Computed binder substitutions on the AP-3 beta-2-like subunit

The target is the AP-3 complex subunit beta-2-like from Amniota, shown here as a stretch that may be a single domain, and the binder is an 80-residue minibinder.

Target sequence: MLLHPSLQLEVLTNLANETNIPTVLREFQTYIRSMDKDFVAATIQAIGRCATNIGRVRDTCLNGLVQLLSNRDELVVAESVVVIKKLLQMQPAQHGEIIKHLAKLTDNIQVPMARASILWLIGEYCEHVPRIAPDVLRKMAKSFTAEEDIVKLQVINLAAKLYLTNSKQ

Starting binder sequence: MDELDEEFQEELDETDDDIEEIFVVLLKYAEKLLKTIKKNGDSNDDDDDDDRFEFSKQLIRALRPFKEIVEQKKRRKRKR

Predicted starting complex, target first:
Amino acid sequence: MLLHPSLQLEVLTNLANETNIPTVLREFQTYIRSMDKDFVAATIQAIGRCATNIGRVRDTCLNGLVQLLSNRDELVVAESVVVIKKLLQMQPAQHGEIIKHLAKLTDNIQVPMARASILWLIGEYCEHVPRIAPDVLRKMAKSFTAEEDIVKLQVINLAAKLYLTNSKQ
Amino acid sequence: MDELDEEFQEELDETDDDIEEIFVVLLKYAEKLLKTIKKNGDSNDDDDDDDRFEFSKQLIRALRPFKEIVEQKKRRKRKR
């Protein structure tokens, strides 16, 4: 256990490519169930490295990270948010593509914490995606009364950020 | 509650997808929801629900000045 899981994580990360990434991510999903919190965090960080190093697999890795936002373990959710934010910071030319992908995934995500986390991320980058963020707000406003309070808060926060952005311009 | 939600949907439809008007409608709904909750709350000592509503109250209070600015802009645009 001690040498095998950590070594296997590093080997799979280095071998990851466009062809095998679905298989690599399935294996990482089993690692997320580990009781070793440092190993779980390292696994989530490895998904982020795959997304950074292999441009063509970025969307697949983002799908994996977003699925982790629905995890019952708050540490998994928190680490996944950190990794997605890091990905955005490292790839500023690609904010539109990444945020557009996150917004599409929100349509199918039911867990309130995941929905709120995605909305928070969109709000943090709304000035960089002036065509996408307003559409997200319009969509979320239609379901606003049915959303849990944590999601309602992020919808209001997004609206406030968009208002401030428009006022500066 | 059902009446509040129906009022919200009607007001949202009237915004014609304008971001500033949507913001005002969201804040208006949040304020009305908070007032409904306050009728329960001369007690200052209960539970997880109180913490949720106190958090929402703090956010609404912080955002109220922006609502006033948006409503002021809307009044200037109306013709007589």

Everything said here about structure or binding came out of computation; none of it was measured at the bench. AP-3 is an adaptor complex that helps sort cargo into transport vesicles.

The site lay on helices of the target, between P134 and S167. Much of it was greasy: L137, A141, F144, L153, V155, I156, A159, A160 and L164, with the aromatic ring of Y163 among them. Polar and charged residues were mixed in, notably R138, K142, T145, D149 and K152. The starting binder met this surface with three helices. In the model, D5, F8, Q9 and L12 on helix 1 lay near K142, F144 and T145. D17, in the loop that followed, met R138. On helix 2, I19, I22, F23, L26 and Y29 covered the greasy middle of the site, while E20 sat against Y163. On helix 3, R52 paired with D149, F55 and L59 touched L153, L63 touched I156, F66 touched L164 and V70 touched Y163. This design was the first reference, and each candidate below was built from the reference of its moment.

The first candidate carried the substitutions F8D, F55H and L63V. Together they were predicted to destabilize the complex severely, so the reference stayed as it was. F8 had rested against the target's F144 and T145, and D8 kept only a slight touch on T145. H55 moved from L153 to I150, and V63 lost the contact with I156. Q9 picked up extra hydrogen bonds to the target backbone, but L12 let go of A141 and K142. A likely reason is that a charged aspartate is a poor partner for the ring of F144, though the three changes cannot be separated.

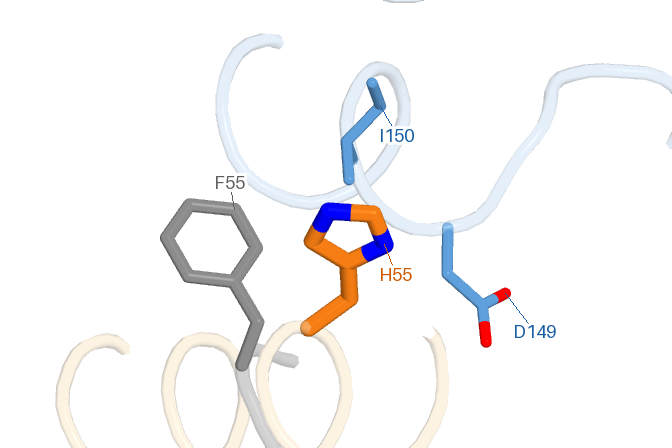
Close-up of F55H with the target's D149 and I150, the old binder laid onto the new pose; the old side chain is gray, the new one orange and the target's residues blue. Dashes in these pictures mark polar contacts in a single prediction; the text goes by what most predictions agree on, which may be fewer bonds.

The next candidate trimmed two neighbours late in helix 3, I69A and V70A. Predicted binding was about the same, and the reference was kept. A70 still rested against the target's Y163, as V70 had, and position 69 made only marginal contact with that residue before and after. The modelled salt bridge between the binder's R52 and the target's D149 disappeared, with no visible penalty in the prediction. The smaller side chains probably cost little because the contact with Y163 survived.

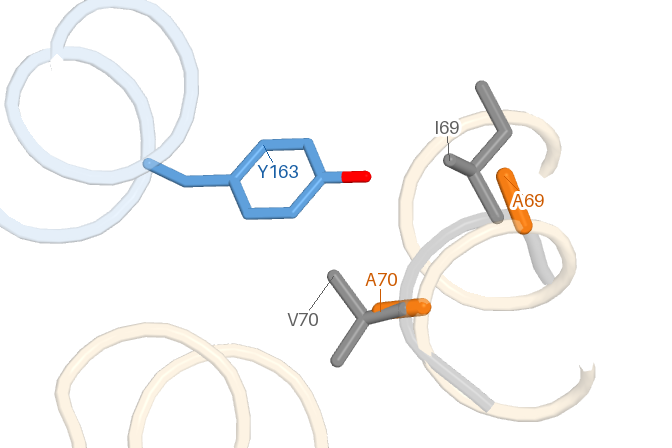
Close-up of V70A and I69A beside the target's Y163.

Q9E and V24F were then tried together. Predicted binding was stronger, and this candidate became the reference. At position 9, the hydrogen bond from Q9 to the backbone of the target's K142 was lost, and E9 merely grazed T145. At position 24, on helix 2, valine had made no steady contact, whereas F24 lay against Y163. The added aromatic surface may account for the gain, but no candidate tested it apart from Q9E.

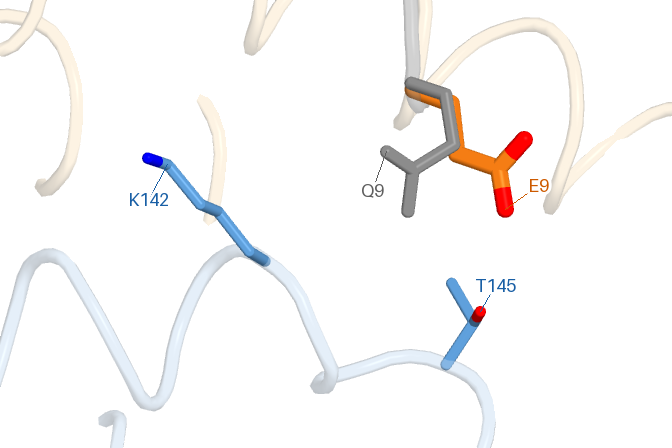
Close-up of Q9E with the target's K142 and T145.

From this new reference came F8W, I19M and I69M, all swaps of one greasy residue for another. They were predicted to weaken binding greatly, and the reference was retained. Before the change, F8 sat on F144 and T145, I19 on P134, L137 and R138, and I69 on Y163. Afterwards the model could not place the binder reliably, so there were no new contacts to interpret. The contacts do not say which substitution did the damage.

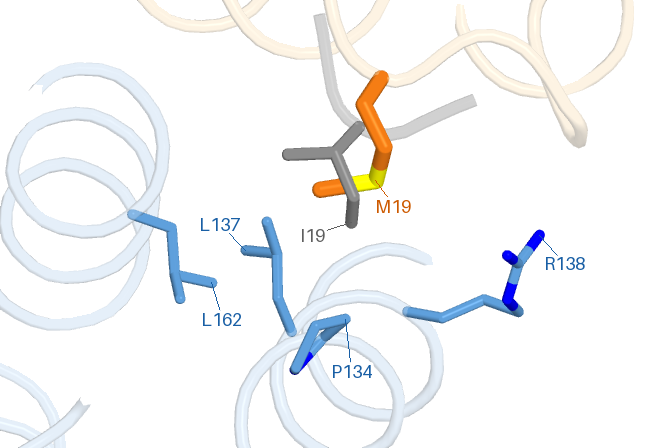
Close-up of I19M with the target's P134, L137, R138 and L162.

A candidate with D5G, F55L and I69Q followed. It was expected to hurt binding, and the reference did not change. G5 kept only a faint touch on T145, where D5 had made a proper contact. L55 held on to D149 and added L153, while Q69 traded Y163 for L164. Losing the side chain at position 5 may have contributed, but the contacts gained at 55 show that the tally alone does not explain the result.

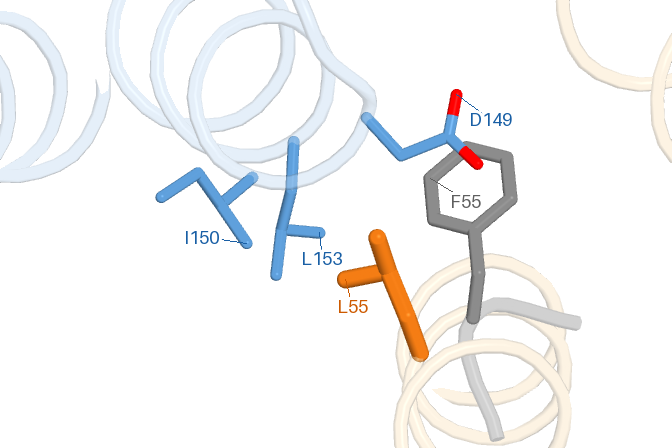
Close-up of F55L with the target's D149, I150 and L153.

L26R and L59V were paired next. The prediction was a large loss of binding, and the reference stood. L26, in the middle of helix 2, had packed against the target's F144; L59, on helix 3, had only brushed L153 and I156. No dependable pose came back for the pair. A plausible reason is that arginine brought a positive charge to a greasy part of the site, although L59V cannot be excluded as a contributor.

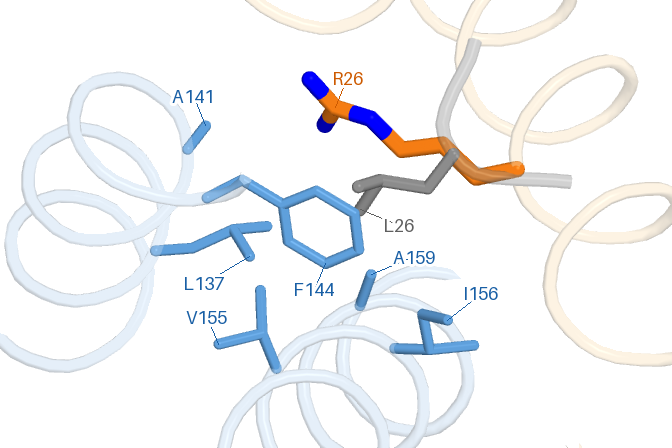
Close-up of L26R with the target's L137, A141, F144, V155, I156 and A159.

Another candidate combined E20I, F23L and F55W. It was predicted to impair binding badly and was not carried forward. I20 stayed on Y163, just as E20 had. W55 kept D149 and gained L153. L23, however, retained only A159 of the three target residues that F23 had touched, losing A160 and Y163. The I19 contact with R138 also went. The missing aromatic packing on Y163 is one possible cause, but the substitutions arrived together.

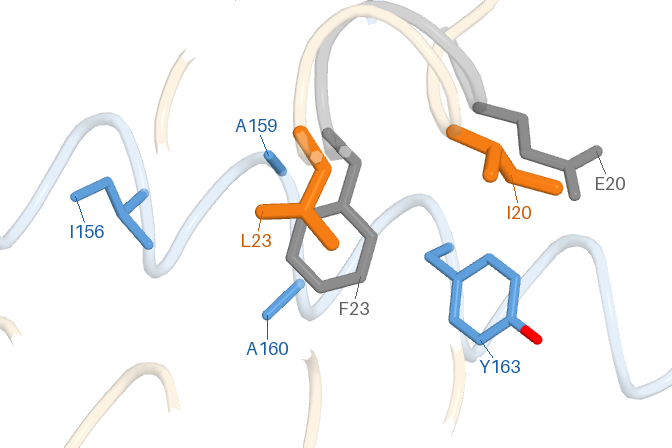
Close-up of F23L and E20I with the target's I156, A159, A160 and Y163.

D5E and F66N came next. Predicted binding was weaker, and the reference remained in place. E5 kept the contact with T145 that D5 had made. F66, on helix 3, had packed against A160 and L164, and N66 held neither steadily; Q58 also lost L153. The simplest inference is that a small polar side chain could not replace phenylalanine on this greasy patch.

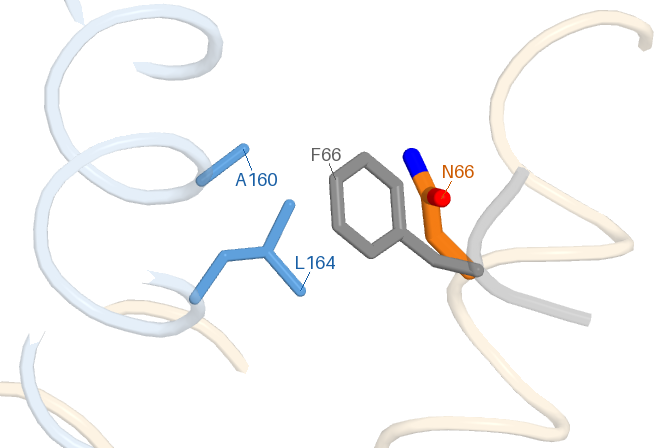
Close-up of F66N with the target's A160 and L164.

F23A was then tried with F55H. The pair was predicted to destabilize the complex by a wide margin, and the reference was left alone. A23 still touched A159 and Y163, giving up only A160. H55 lost its steady contact with D149, and the salt bridge between R52 and D149 vanished. There were gains too: E9 formed a hydrogen bond to T145, and L26 reached L137 and V155. The losses around D149 may have mattered, but these contacts do not settle which substitution was to blame.

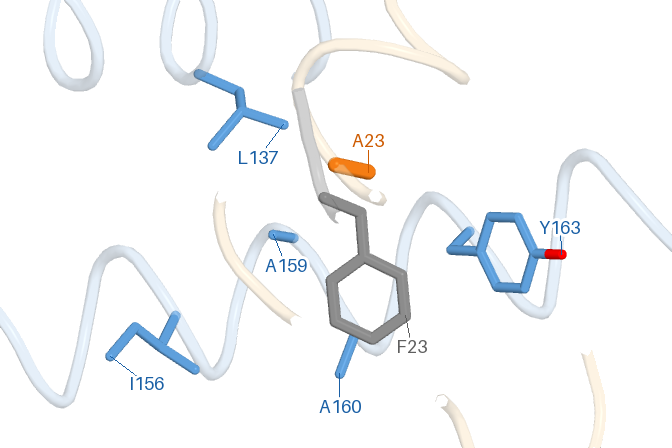
Close-up of F23A with the target's L137, I156, A159, A160 and Y163.

The following candidate held D17Q in the loop and I22D on helix 2. Binding was predicted to be far weaker, so the reference was not replaced. D17 had rested against R138 and made a hydrogen bond to it through its own backbone, while I22 had packed on L137 and R138. The new model gave no trustworthy placement. Putting a charged aspartate against the greasy side chain of L137 is a likely problem, though D17Q was never tested alone.

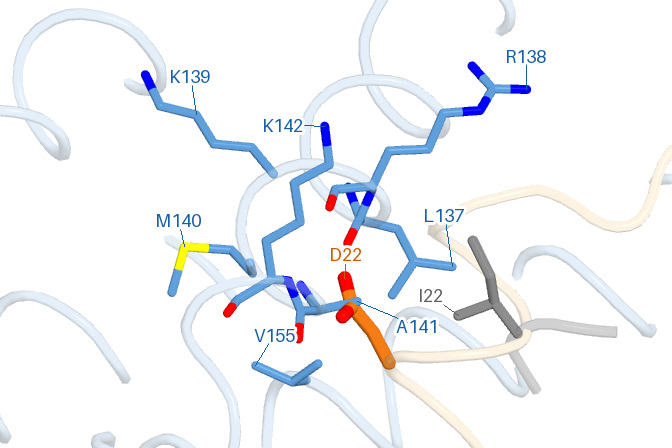
Close-up of I22D with the target's L137, R138, K139, M140, A141, K142 and V155, the variant laid onto the earlier design's pose.

I19L and Q58N were milder changes in size and shape. They were nevertheless predicted to impair binding, and the reference held. L19 stayed on P134 and R138 but lost L137, which I19 had covered. N58 kept the contact with L153 that Q58 had made. The lost greasy contact at L137 is therefore the more visible candidate for a cause, without being proof.

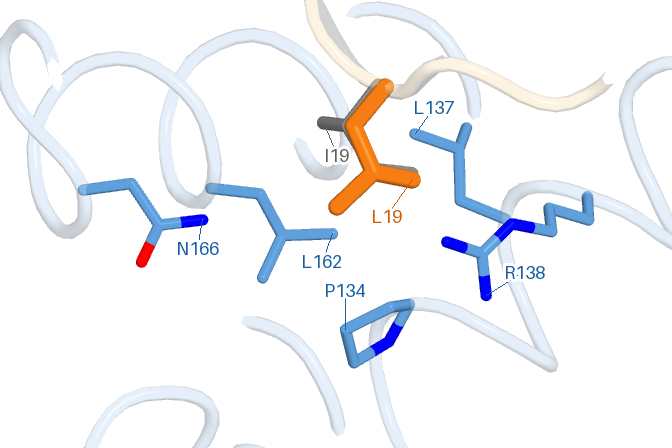
Close-up of I19L with the target's P134, L137, R138, L162 and N166.

L26A and F66E were introduced together. The pair was predicted to destabilize the complex strongly, and the reference was kept. A26 exchanged the packing on F144 for a slight touch on I156, and E66 lost both A160 and L164. The whole pose shifted, bringing a salt bridge from D17 to K142, a hydrogen bond from E9 to T145 and a contact between A62 and N157, while the R52 pairing with D149 was lost. These polar gains probably could not make up for the greasy packing given up.

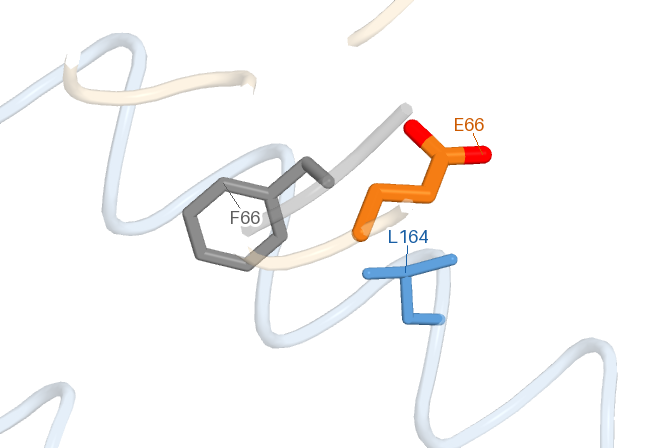
Close-up of F66E with the target's L164, the old binder laid onto the new pose.

Next came E20D, F24Y and F55Y. Predicted binding was weaker, and the reference was unchanged. D20 still lay against Y163, but Y24 lost the steady contact that F24 had made with the same residue. Y55 moved from D149 to I150. Adding a hydroxyl group to either phenylalanine may have been unwelcome, but the model cannot divide the loss between them.

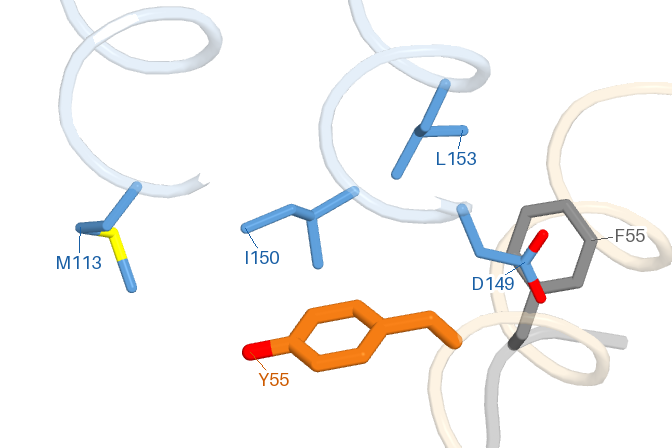
Close-up of F55Y with the target's M113, D149, I150 and L153.

D5E, E9Y and F23A then appeared in one candidate. This combination was predicted to improve binding, and it became the new reference. E5 kept T145. Y9 replaced a marginal touch with packing on K142 and T145, and it formed hydrogen bonds to T145 and to the backbone of both residues. A23 kept A159 and Y163 while losing A160. L26 gained L137 and A141, and I19 gained L162 but lost R138; L12 lost K142. Tyrosine's ring and hydroxyl together offer a reasonable explanation, since Y9 made the clearest new contacts, but the three substitutions were not separated.

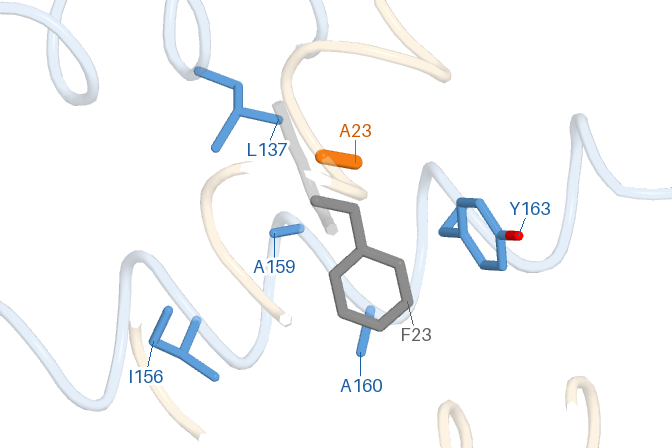
Close-up of F23A with the target's L137, I156, A159, A160 and Y163.

Built on that new reference, a candidate carried L4I, K73G and R76L. It was expected to hurt binding, and the reference was not displaced. Positions 4 and 76 made no steady contact before or after. K73, near the end of helix 3, had formed a hydrogen bond to Y163 and packed on S167, and G73 did neither. Glycine has no side chain with which to make those contacts, so K73G is the likeliest source of the loss.

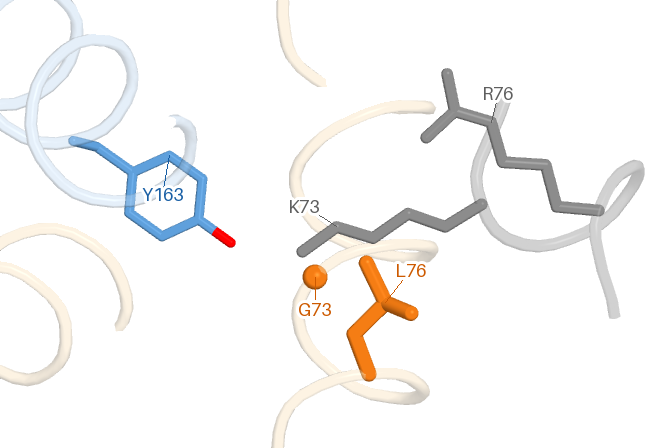
Close-up of K73G and R76L near the target's Y163, the old binder laid onto the new pose.

The best design overall was therefore the reference carrying D5E, Q9Y, F23A and V24F relative to the start. Its predicted binding was far stronger than that of the starting design, and its modelled interface was confident.

Final binder sequence: MDELEEEFYEELDETDDDIEEIAFVLLKYAEKLLKTIKKNGDSNDDDDDDDRFEFSKQLIRALRPFKEIVEQKKRRKRKR

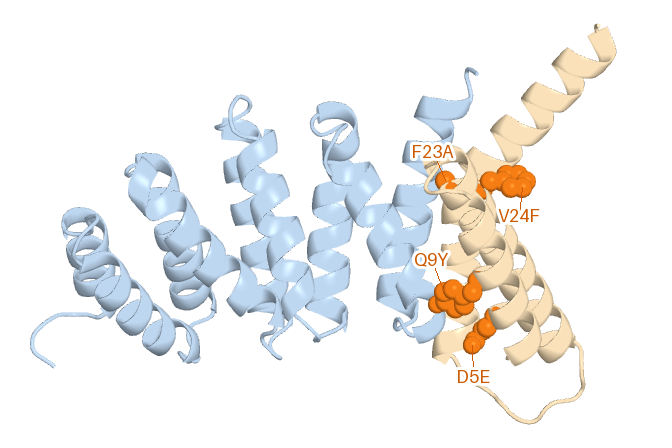
The whole final complex, with the target in pale blue, the binder in pale orange and the side chains that differ from the start as orange spheres.

Taken together, the predictions favor a binder that covers the greasy middle of this site with helix 2. Position 26 seems to want a sizeable greasy side chain: in the final model L26 reached L137, A141, F144, V155 and A159, and candidates with arginine or alanine there fared much worse, each alongside another change. I22 belongs against L137, where aspartate is best avoided. I19 is best kept, since even leucine and methionine came in losing candidates. F24 suits Y163, and tyrosine in its place lost that contact. Position 23 is more forgiving: alanine appeared in both a losing and a winning combination, so its effect may depend on its companions.

On helix 1, the predictions favor keeping F8 on F144 and T145, and an aromatic residue with a hydroxyl, Y9, beside K142 and T145. Glutamate is acceptable at position 5, while glycine gave up most of the contact there.

On helix 3, F66 should stay large and greasy, as both asparagine and glutamate lost its contacts. F55 is also safest unchanged: histidine, leucine, tryptophan and tyrosine all came in losing candidates, though never alone, and some of them even gained contacts. K73 is worth keeping for Y163 and S167. The salt bridge from R52 to D149 looks less essential, since it was lost once without predicted cost and is absent from the final interface. The main things to avoid are charges against the greasy middle and the loss of side chains that already fill it.